# Tuning a minibinder against a putative Nocardia toxin

The target was a putative toxin from Nocardia farcinica, possibly a single domain of it, and the binder was an 89-residue miniprotein.

Target sequence: MQAKESFVGDSGKRRIPDDIDHGQSRLIEVKNVREQRLTEQIADDLSYCEDRGYEFVLITDDNTIIHHSLQALIDQGRIKHVKMDLQS

Starting binder: MSLKEKAEKLFEEIDKLEVDYFGGLFVVLKTGFVKRPKVKMNKNLVKALRKAFREDEKDDESERVKKAAELFDKLFDVLEELLEELEKQ

Predicted structure:
Amino acid sequence: MQAKESFVGDSGKRRIPDDIDHGQSRLIEVKNVREQRLTEQIADDLSYCEDRGYEFVLITDDNTIIHHSLQALIDQGRIKHVKMDLQS
Amino acid sequence: MSLKEKAEKLFEEIDKLEVDYFGGLFVVLKTGFVKRPKVKMNKNLVKALRKAFREDEKDDESERVKKAAELFDKLFDVLEELLEELEKQ
């Protein structure tokens, strides 16, 4: 339908998150993976959100293993972690 | 050399290694260092990231990643000291 919005992150790389909703001040990233590290992509998404006062919502499968560095950011409330059943 | 200058040098040294394994941690720490008033980076957060970094570090034995991990450990020392000084004033 419409092309997703992109931005250049603090890593210097162009990022295309799954959704940027400026009306709700929210960025959404969906990761259907077995294991999720604190990647440059996630850090760039976080920085984008914090620069603008946006909520960063990270959606993963119920069983996705979250690496400790990423979990630390979630525990501090900087990333809203939402678990869903993505294994269908 | 000031604590700020030590941190800037360590960020530069880590960046030159181009190690993707710790790329996200690098970005988070550098952004917090540069954008401190807008980013909630404090002593407790840095300590939590340091603990998490040590737990995540175990799984990669490449020489380049081990070098980066040593530099990150020094960076954490500097950042913790810097933030402790700032929290006093």
């Amino acid at each position: 339908m419409q092309a997703k919005e992109s931005f250049v992150g603090d890593s210097g790389k162009r990022r295309i998150p799954d959704d940027i909703d400026h009306g709700q001040s929210r960025l959404i990233e969906v990761k259907n993976v077995r294991e999720q590290r604190l990647t440059e992509q996630i850090a760039d998404d976080l920085s984008y959100c914090e620069d603008r006062g946006y909520e960063f919502v990270l959606i993963t499968d119920d069983n996705t293993i979250i690496h400790h560095s990423l979990q630390a950011l979630i525990d501090q409330g900087r990333i809203k972690h939402v678990k869903m059943d993505l294994q269908s | 050399m000031s604590l700020k200058e030590k941190a800037e040098k360590l960020f530069e040294e880590i960046d030159k290694l181009e190690v993707d394994y710790f790329g996200g941690l690098f970005v988070v720490l550098k952004t917090g260092f540069v954008k401190r008033p807008k980013v909630k980076m404090n002593k407790n957060l840095v300590k939590a990231l340091r603990k998490a970094f040590r737990e995540d570090e175990k799984d990669d034995e490449s020489e380049r990643v081990k070098k980066a991990a040593e530099l990150f450990d020094k960076l954490f020392d500097v950042l913790e000291e810097l933030l402790e000084e700032l929290e006093k004033q």

The site on the target included an acid-rich helical stretch (E40 to D51), a second helix (H68 to Q76), and loop residues such as D10, R37 and L38. The binder met it with helices 2 and 3 and neighbouring loops. All structures and binding effects here are model predictions, not experimental findings. Each candidate was compared with the parent sequence, meaning the best design up to that point.

## 1. L45W and D56N

Both positions lay in binder helix 3. L45 rested against target Q76 and R78, while D56 touched target H67 and hydrogen-bonded to H68 and S69. This variant was predicted to bind far less tightly than the parent sequence.

W45 kept both neighbours, but N56 lost H67 and part of the hydrogen-bond network. An amide may cap the start of the target helix less well than a carboxylate, though the bulky tryptophan could also have been responsible.

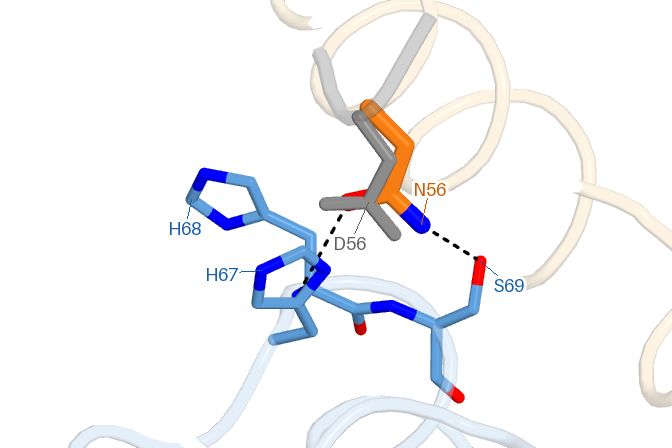
D56N beside target H67, H68 and S69, with the old side chain gray, the new one orange and target residues blue. Here and below, any dashes link polar atoms that lie close in one sampled model; only those that persist from model to model count as bonds in the text.

## 2. Y21Q

Binder Y21, in a loop, used its backbone to hydrogen-bond to target R37. In this binder, Y21Q reduced predicted binding.

Q21 only grazed R37. Since glutamine offers the same backbone groups, the ring may have been holding the loop in position.

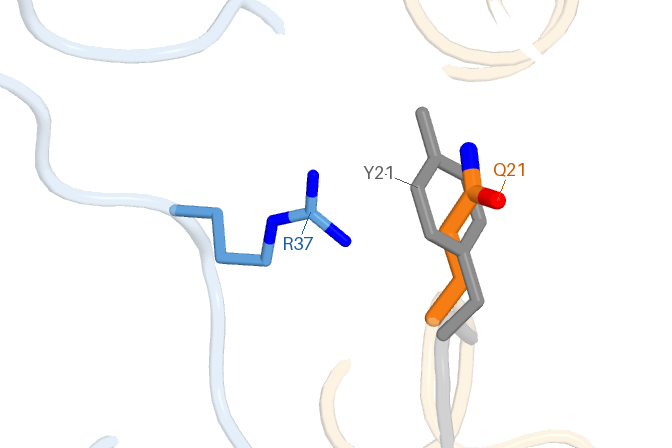
Y21Q beside target R37.

## 3. D20Y and A52K

Binder loop residue D20 brushed target R37, and A52 in helix 3 sat against target H68 and S69. The pair seemed to hurt predicted binding severely.

The variant could not be placed reliably on the target, so its contacts offered no explanation. Lysine may have overfilled the space at 52, but neither mutation was tested alone.

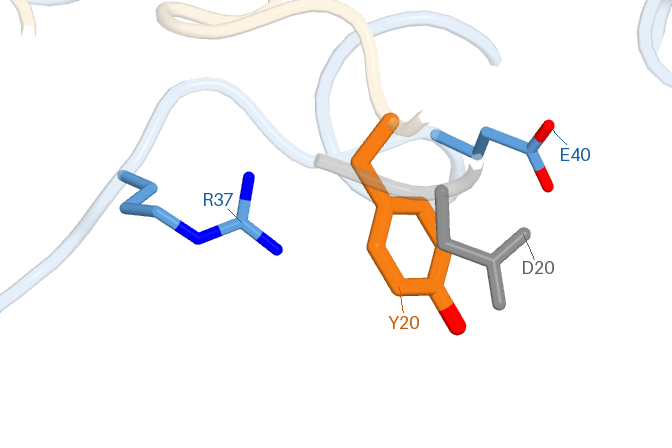
D20Y near target R37 and E40, with the variant laid onto the earlier design's pose.

## 4. G23E and F53L

G23 in binder helix 2 made slight contact with target E40, as did F53 in helix 3 with target S69. The variant was predicted to bind less tightly than the parent sequence.

E23 hydrogen-bonded to the backbone of target E40 but brought two negative charges together, while L53 had no lasting contact. Repulsion was a plausible cause, as was loss of the phenyl ring.

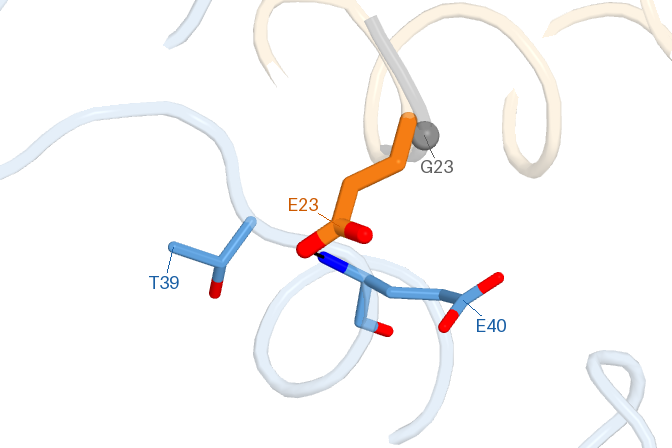
G23E beside target T39 and E40.

## 5. G23A and V34E

Binder G23 again only skimmed target E40, and loop residue V34 had no consistent partner. Together, these mutations boosted predicted binding.

A23 now lay against target E40, while E34 remained without a steady contact. Elsewhere, binder K38 reached target D51 and binder A48 reached target Q76. Alanine adds an uncharged methyl and favors a helix more than glycine does, making it the likelier contributor, though this was not isolated. Both mutations entered the parent sequence.

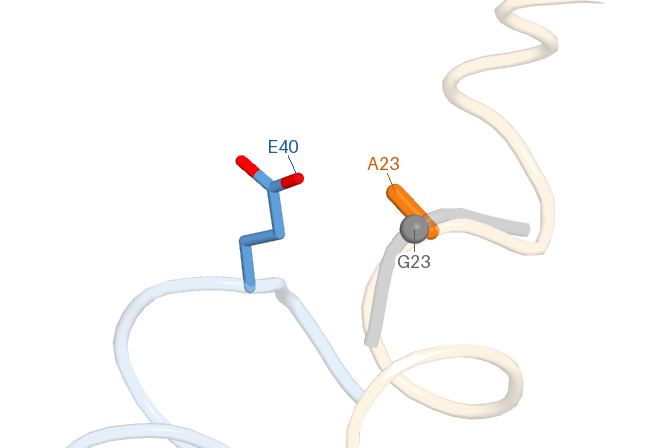
G23A beside target E40.

## 6. A52G and E55M

In binder helix 3, A52 touched target H68 and S69, and E55 touched H68. These mutations seemed not to matter for predicted binding.

G52 nearly lost both contacts, while M55 stayed against H68. The methyl at 52 and the charge at 55 appeared dispensable, unless opposing effects cancelled. The parent sequence was retained.

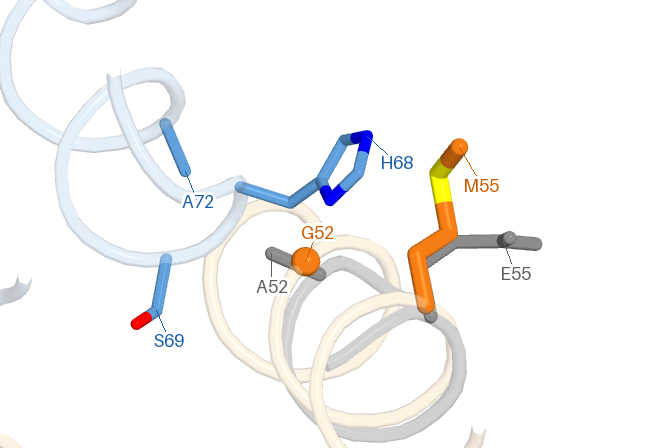
A52G and E55M near target H68, S69 and A72.

## 7. K40F and F53M

Binder loop residue K40 hydrogen-bonded through its backbone to target R78, and F53 lightly touched target S69. The variant was predicted to bind about as tightly as the parent sequence, which stayed in place.

F40 had no stable target contact, and M53 remained marginal. A new salt bridge between binder R36 and target D51 may have offset the losses, which included the hydrogen bond from binder T31 to target D10.

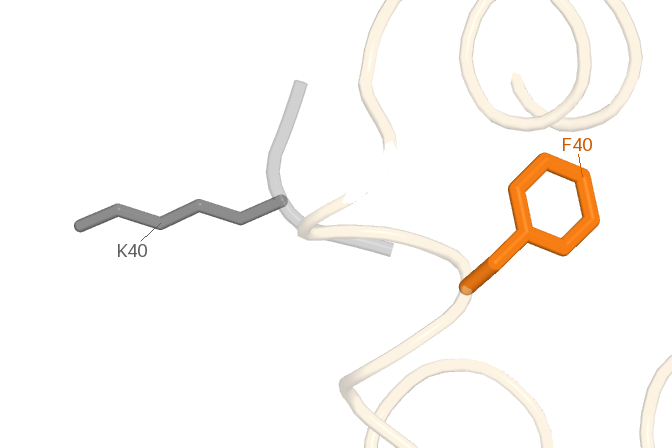
K40F, with the old binder laid onto the new pose and no target residue close enough to be drawn.

## 8. T31S

T31, in binder helix 2, hydrogen-bonded to target D10. In this binder, T31S strengthened predicted binding.

S31 bonded to both D10 and S47 of the target, suggesting that removing the methyl freed the hydroxyl to reach a second partner. Binder V27 gained target S11, and binder V28 traded target L73 for L46. The gain came although binder K35 lost its salt bridges to target D10 and D51, and binder E34 now lay near the like-charged D10. T31S joined the parent sequence.

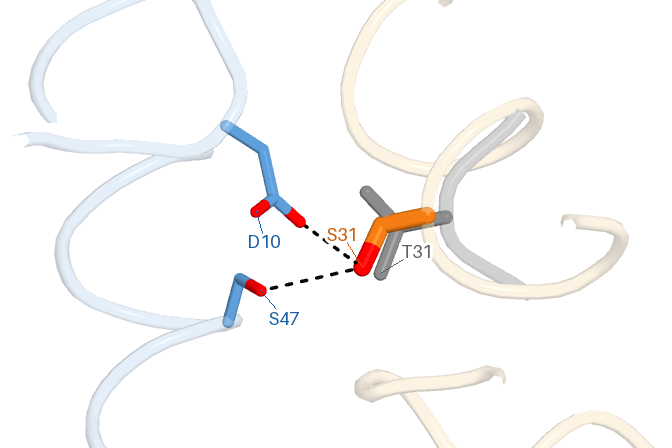
T31S beside target D10 and S47.

## 9. S31E and L49P

Binder S31 linked target D10 and S47, while L49 in helix 3 lay against target L73. The combination seemed to hurt predicted binding badly.

E31 lost both hydrogen bonds and sat near two target acids, D10 and D51. P49 lost L73, and proline also tends to disrupt a helix. Either change could have accounted for the large drop.

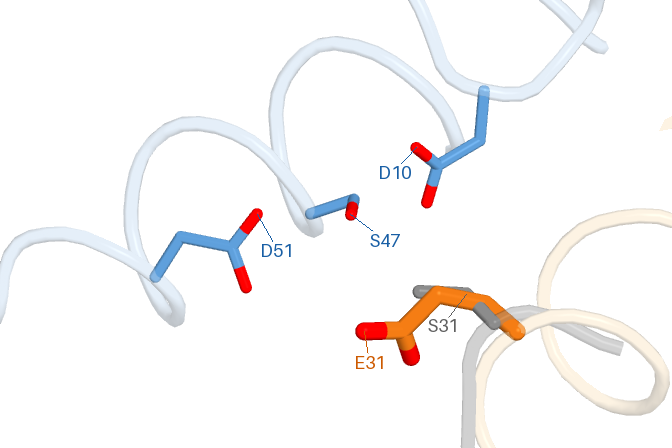
S31E near target D10, S47 and D51.

## 10. D20M and E55D

Binder D20 now formed a salt bridge with target R37, and E55 touched target H68. The variant was predicted to bind about as tightly as the parent sequence and was not kept.

M20 gave up the salt bridge, while D55 still met H68. That ion pair apparently contributed little, as is common when charges are exposed to water.

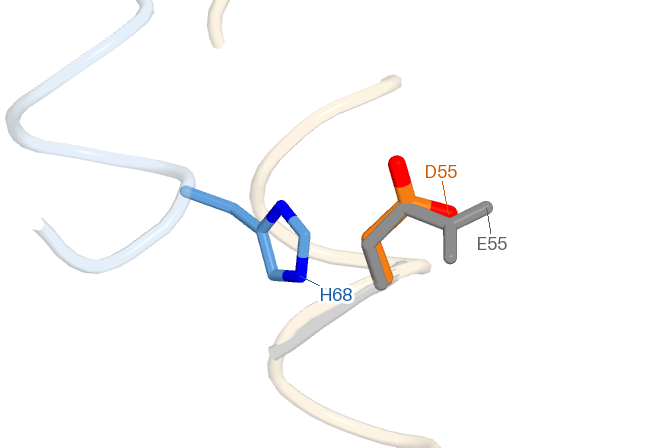
E55D beside target H68.

## 11. S31D

The hydroxyl of binder S31 bonded to target D10 and S47. In this binder, S31D weakened predicted binding.

D31 kept a bond to S47 but pressed its negative charge against D10. This single mutation supported the inference from S31E that an acid suits this position poorly: a carboxylate repels D10 where a hydroxyl can donate a hydrogen bond.

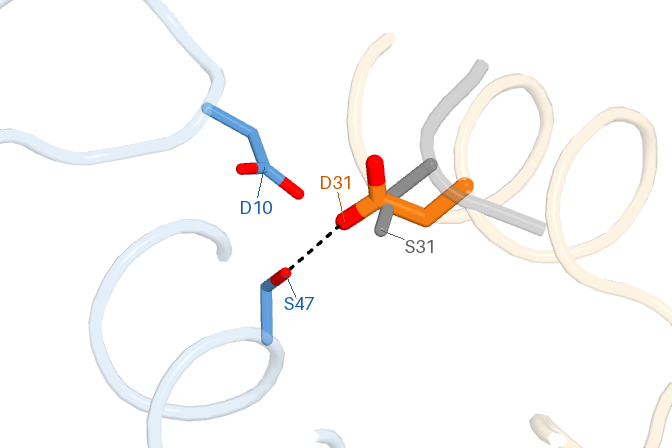
S31D beside target D10 and S47.

## 12. A23G and K40F

Binder A23 contacted target E40, while binder K40 hydrogen-bonded to target E50 and R78. The pair seemed to hurt predicted binding.

G23 all but lost its contact. F40 kept the backbone bond to R78 and leaned on E50 without bonding to it. Because K40F had been tolerated in candidate 7, losing the alanine was the likelier cause, although the parent sequence had changed since then.

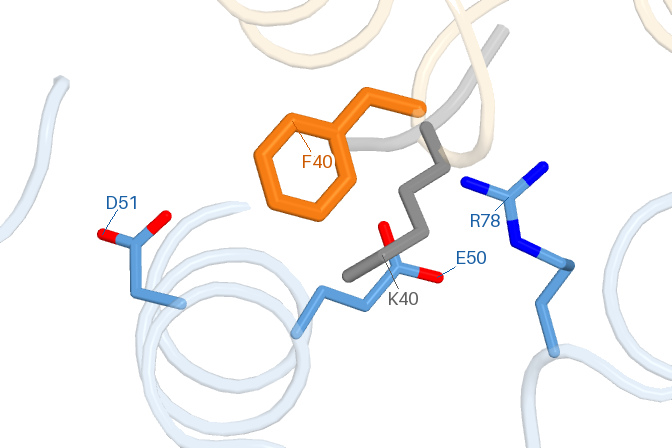
K40F near target E50, D51 and R78.

## 13. R36N

Binder loop residue R36 formed a salt bridge with target D51. The R36N variant was predicted to bind less tightly than the parent sequence.

N36 made no persistent contact, and binder S31 lost its bond to target S47. A short, neutral side chain probably complemented this acidic patch less well, though the disturbance at S31 may also have counted.

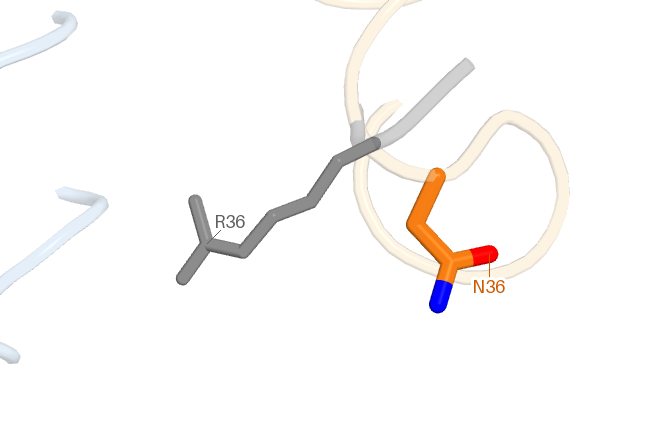
R36N, with the old binder laid onto the new pose and no target residue close enough to be drawn.

## 14. K40E

Binder K40 bonded through its backbone to target E50 and R78, and also to the backbone of E50. In this binder, K40E did not appreciably alter predicted binding, so lysine stayed.

The new glutamate kept only the backbone bond to R78, suggesting that this side chain mattered little. Binder R36 also lost its bridge to target D51, while binder K35 gained one to target D10. Neighbouring positive charges may therefore have been able to substitute for one another.

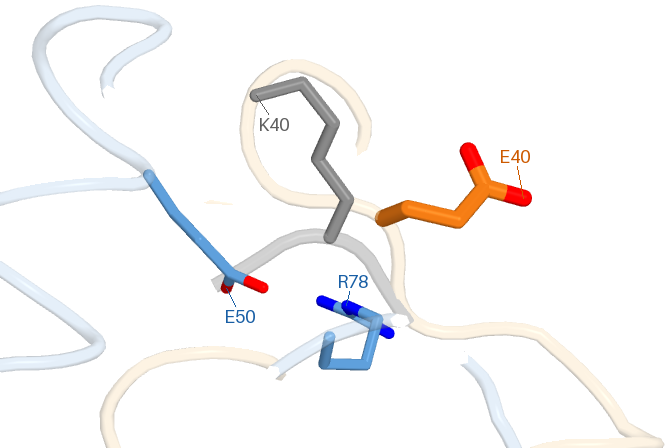
Binder mutation K40E near target E50 and R78.

## 15. V39W and E55N

Binder loop residue V39 nestled against target L46 and S47, and E55 touched target H68. These mutations seemed to hurt predicted binding.

W39 kept L46 but exchanged S47 for E50, and binder V28 lost target L46. N55 still touched H68. Given the earlier tolerance at 55, the large indole was the more likely cause, perhaps by displacing its neighbours.

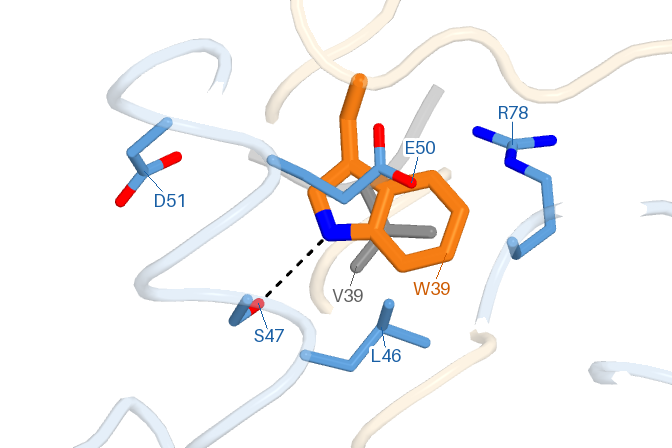
V39W near target L46, S47, E50, D51 and R78.

## 16. Y21F

Binder Y21 now lay against target R37 as well as bonding to it through the backbone. The Y21F variant was predicted to bind about as tightly as the parent sequence, which was kept.

F21 preserved both interactions. Together with Y21Q, this suggested that the aromatic ring, a good partner for arginine, mattered more than the hydroxyl.

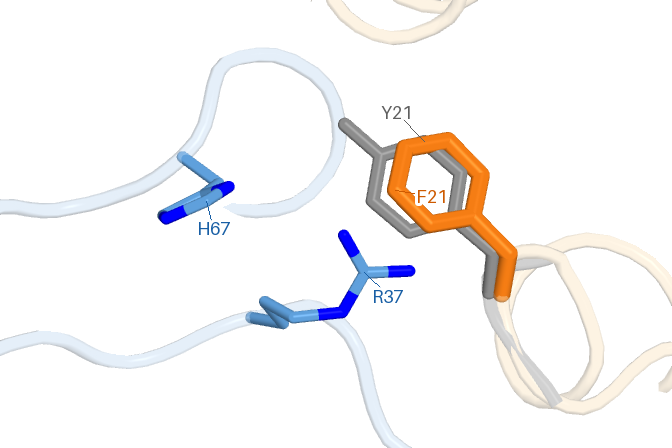
Y21F near target R37 and H67.

## 17. E55D

Binder E55 rested against target H68. In this binder, E55D left predicted binding essentially unchanged and was not adopted.

D55 kept the contact, as methionine and asparagine had, suggesting that it required no particular length or charge.

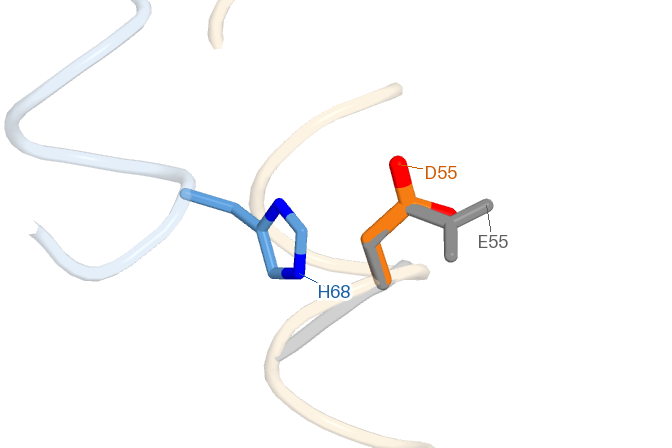
E55D beside target H68.

## The best design and what the target favors

Candidate 8 was the best overall. It carried G23A, T31S and V34E and was predicted to bind better than the starting design, with a confidently modelled interface.

Final binder: MSLKEKAEKLFEEIDKLEVDYFAGLFVVLKSGFEKRPKVKMNKNLVKALRKAFREDEKDDESERVKKAAELFDKLFDVLEELLEELEKQ

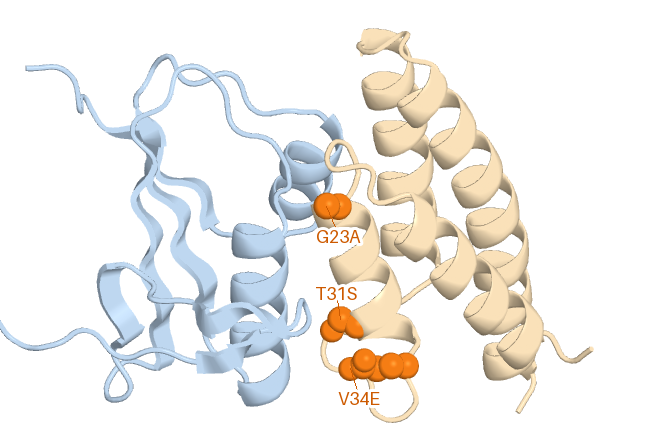
The whole final complex, with the target pale blue, the binder pale orange and side chains that differ from the start shown as orange spheres.

The predictions favor a small hydroxyl at binder position 31, between target D10 and S47, an aromatic ring at 21 against target R37, and arginine at 36 near target D51. With less certainty, because the mutations came in pairs, they favor alanine at 23 against target E40, a compact hydrophobic residue at 39 against target L46, and aspartate at 56 beside target H68 and S69. Binder V27, V28, L45 and L49 supplied further nonpolar contacts, though none was tested alone. Binder positions 40 and 55 appeared permissive, and the salt bridge at 20 seemed optional.

The predictions argue against an acid at binder position 31 and glutamine at 21. They also suggest caution with an acid at 23, bulky residues at 39, 45 or 52, and proline within helix 3.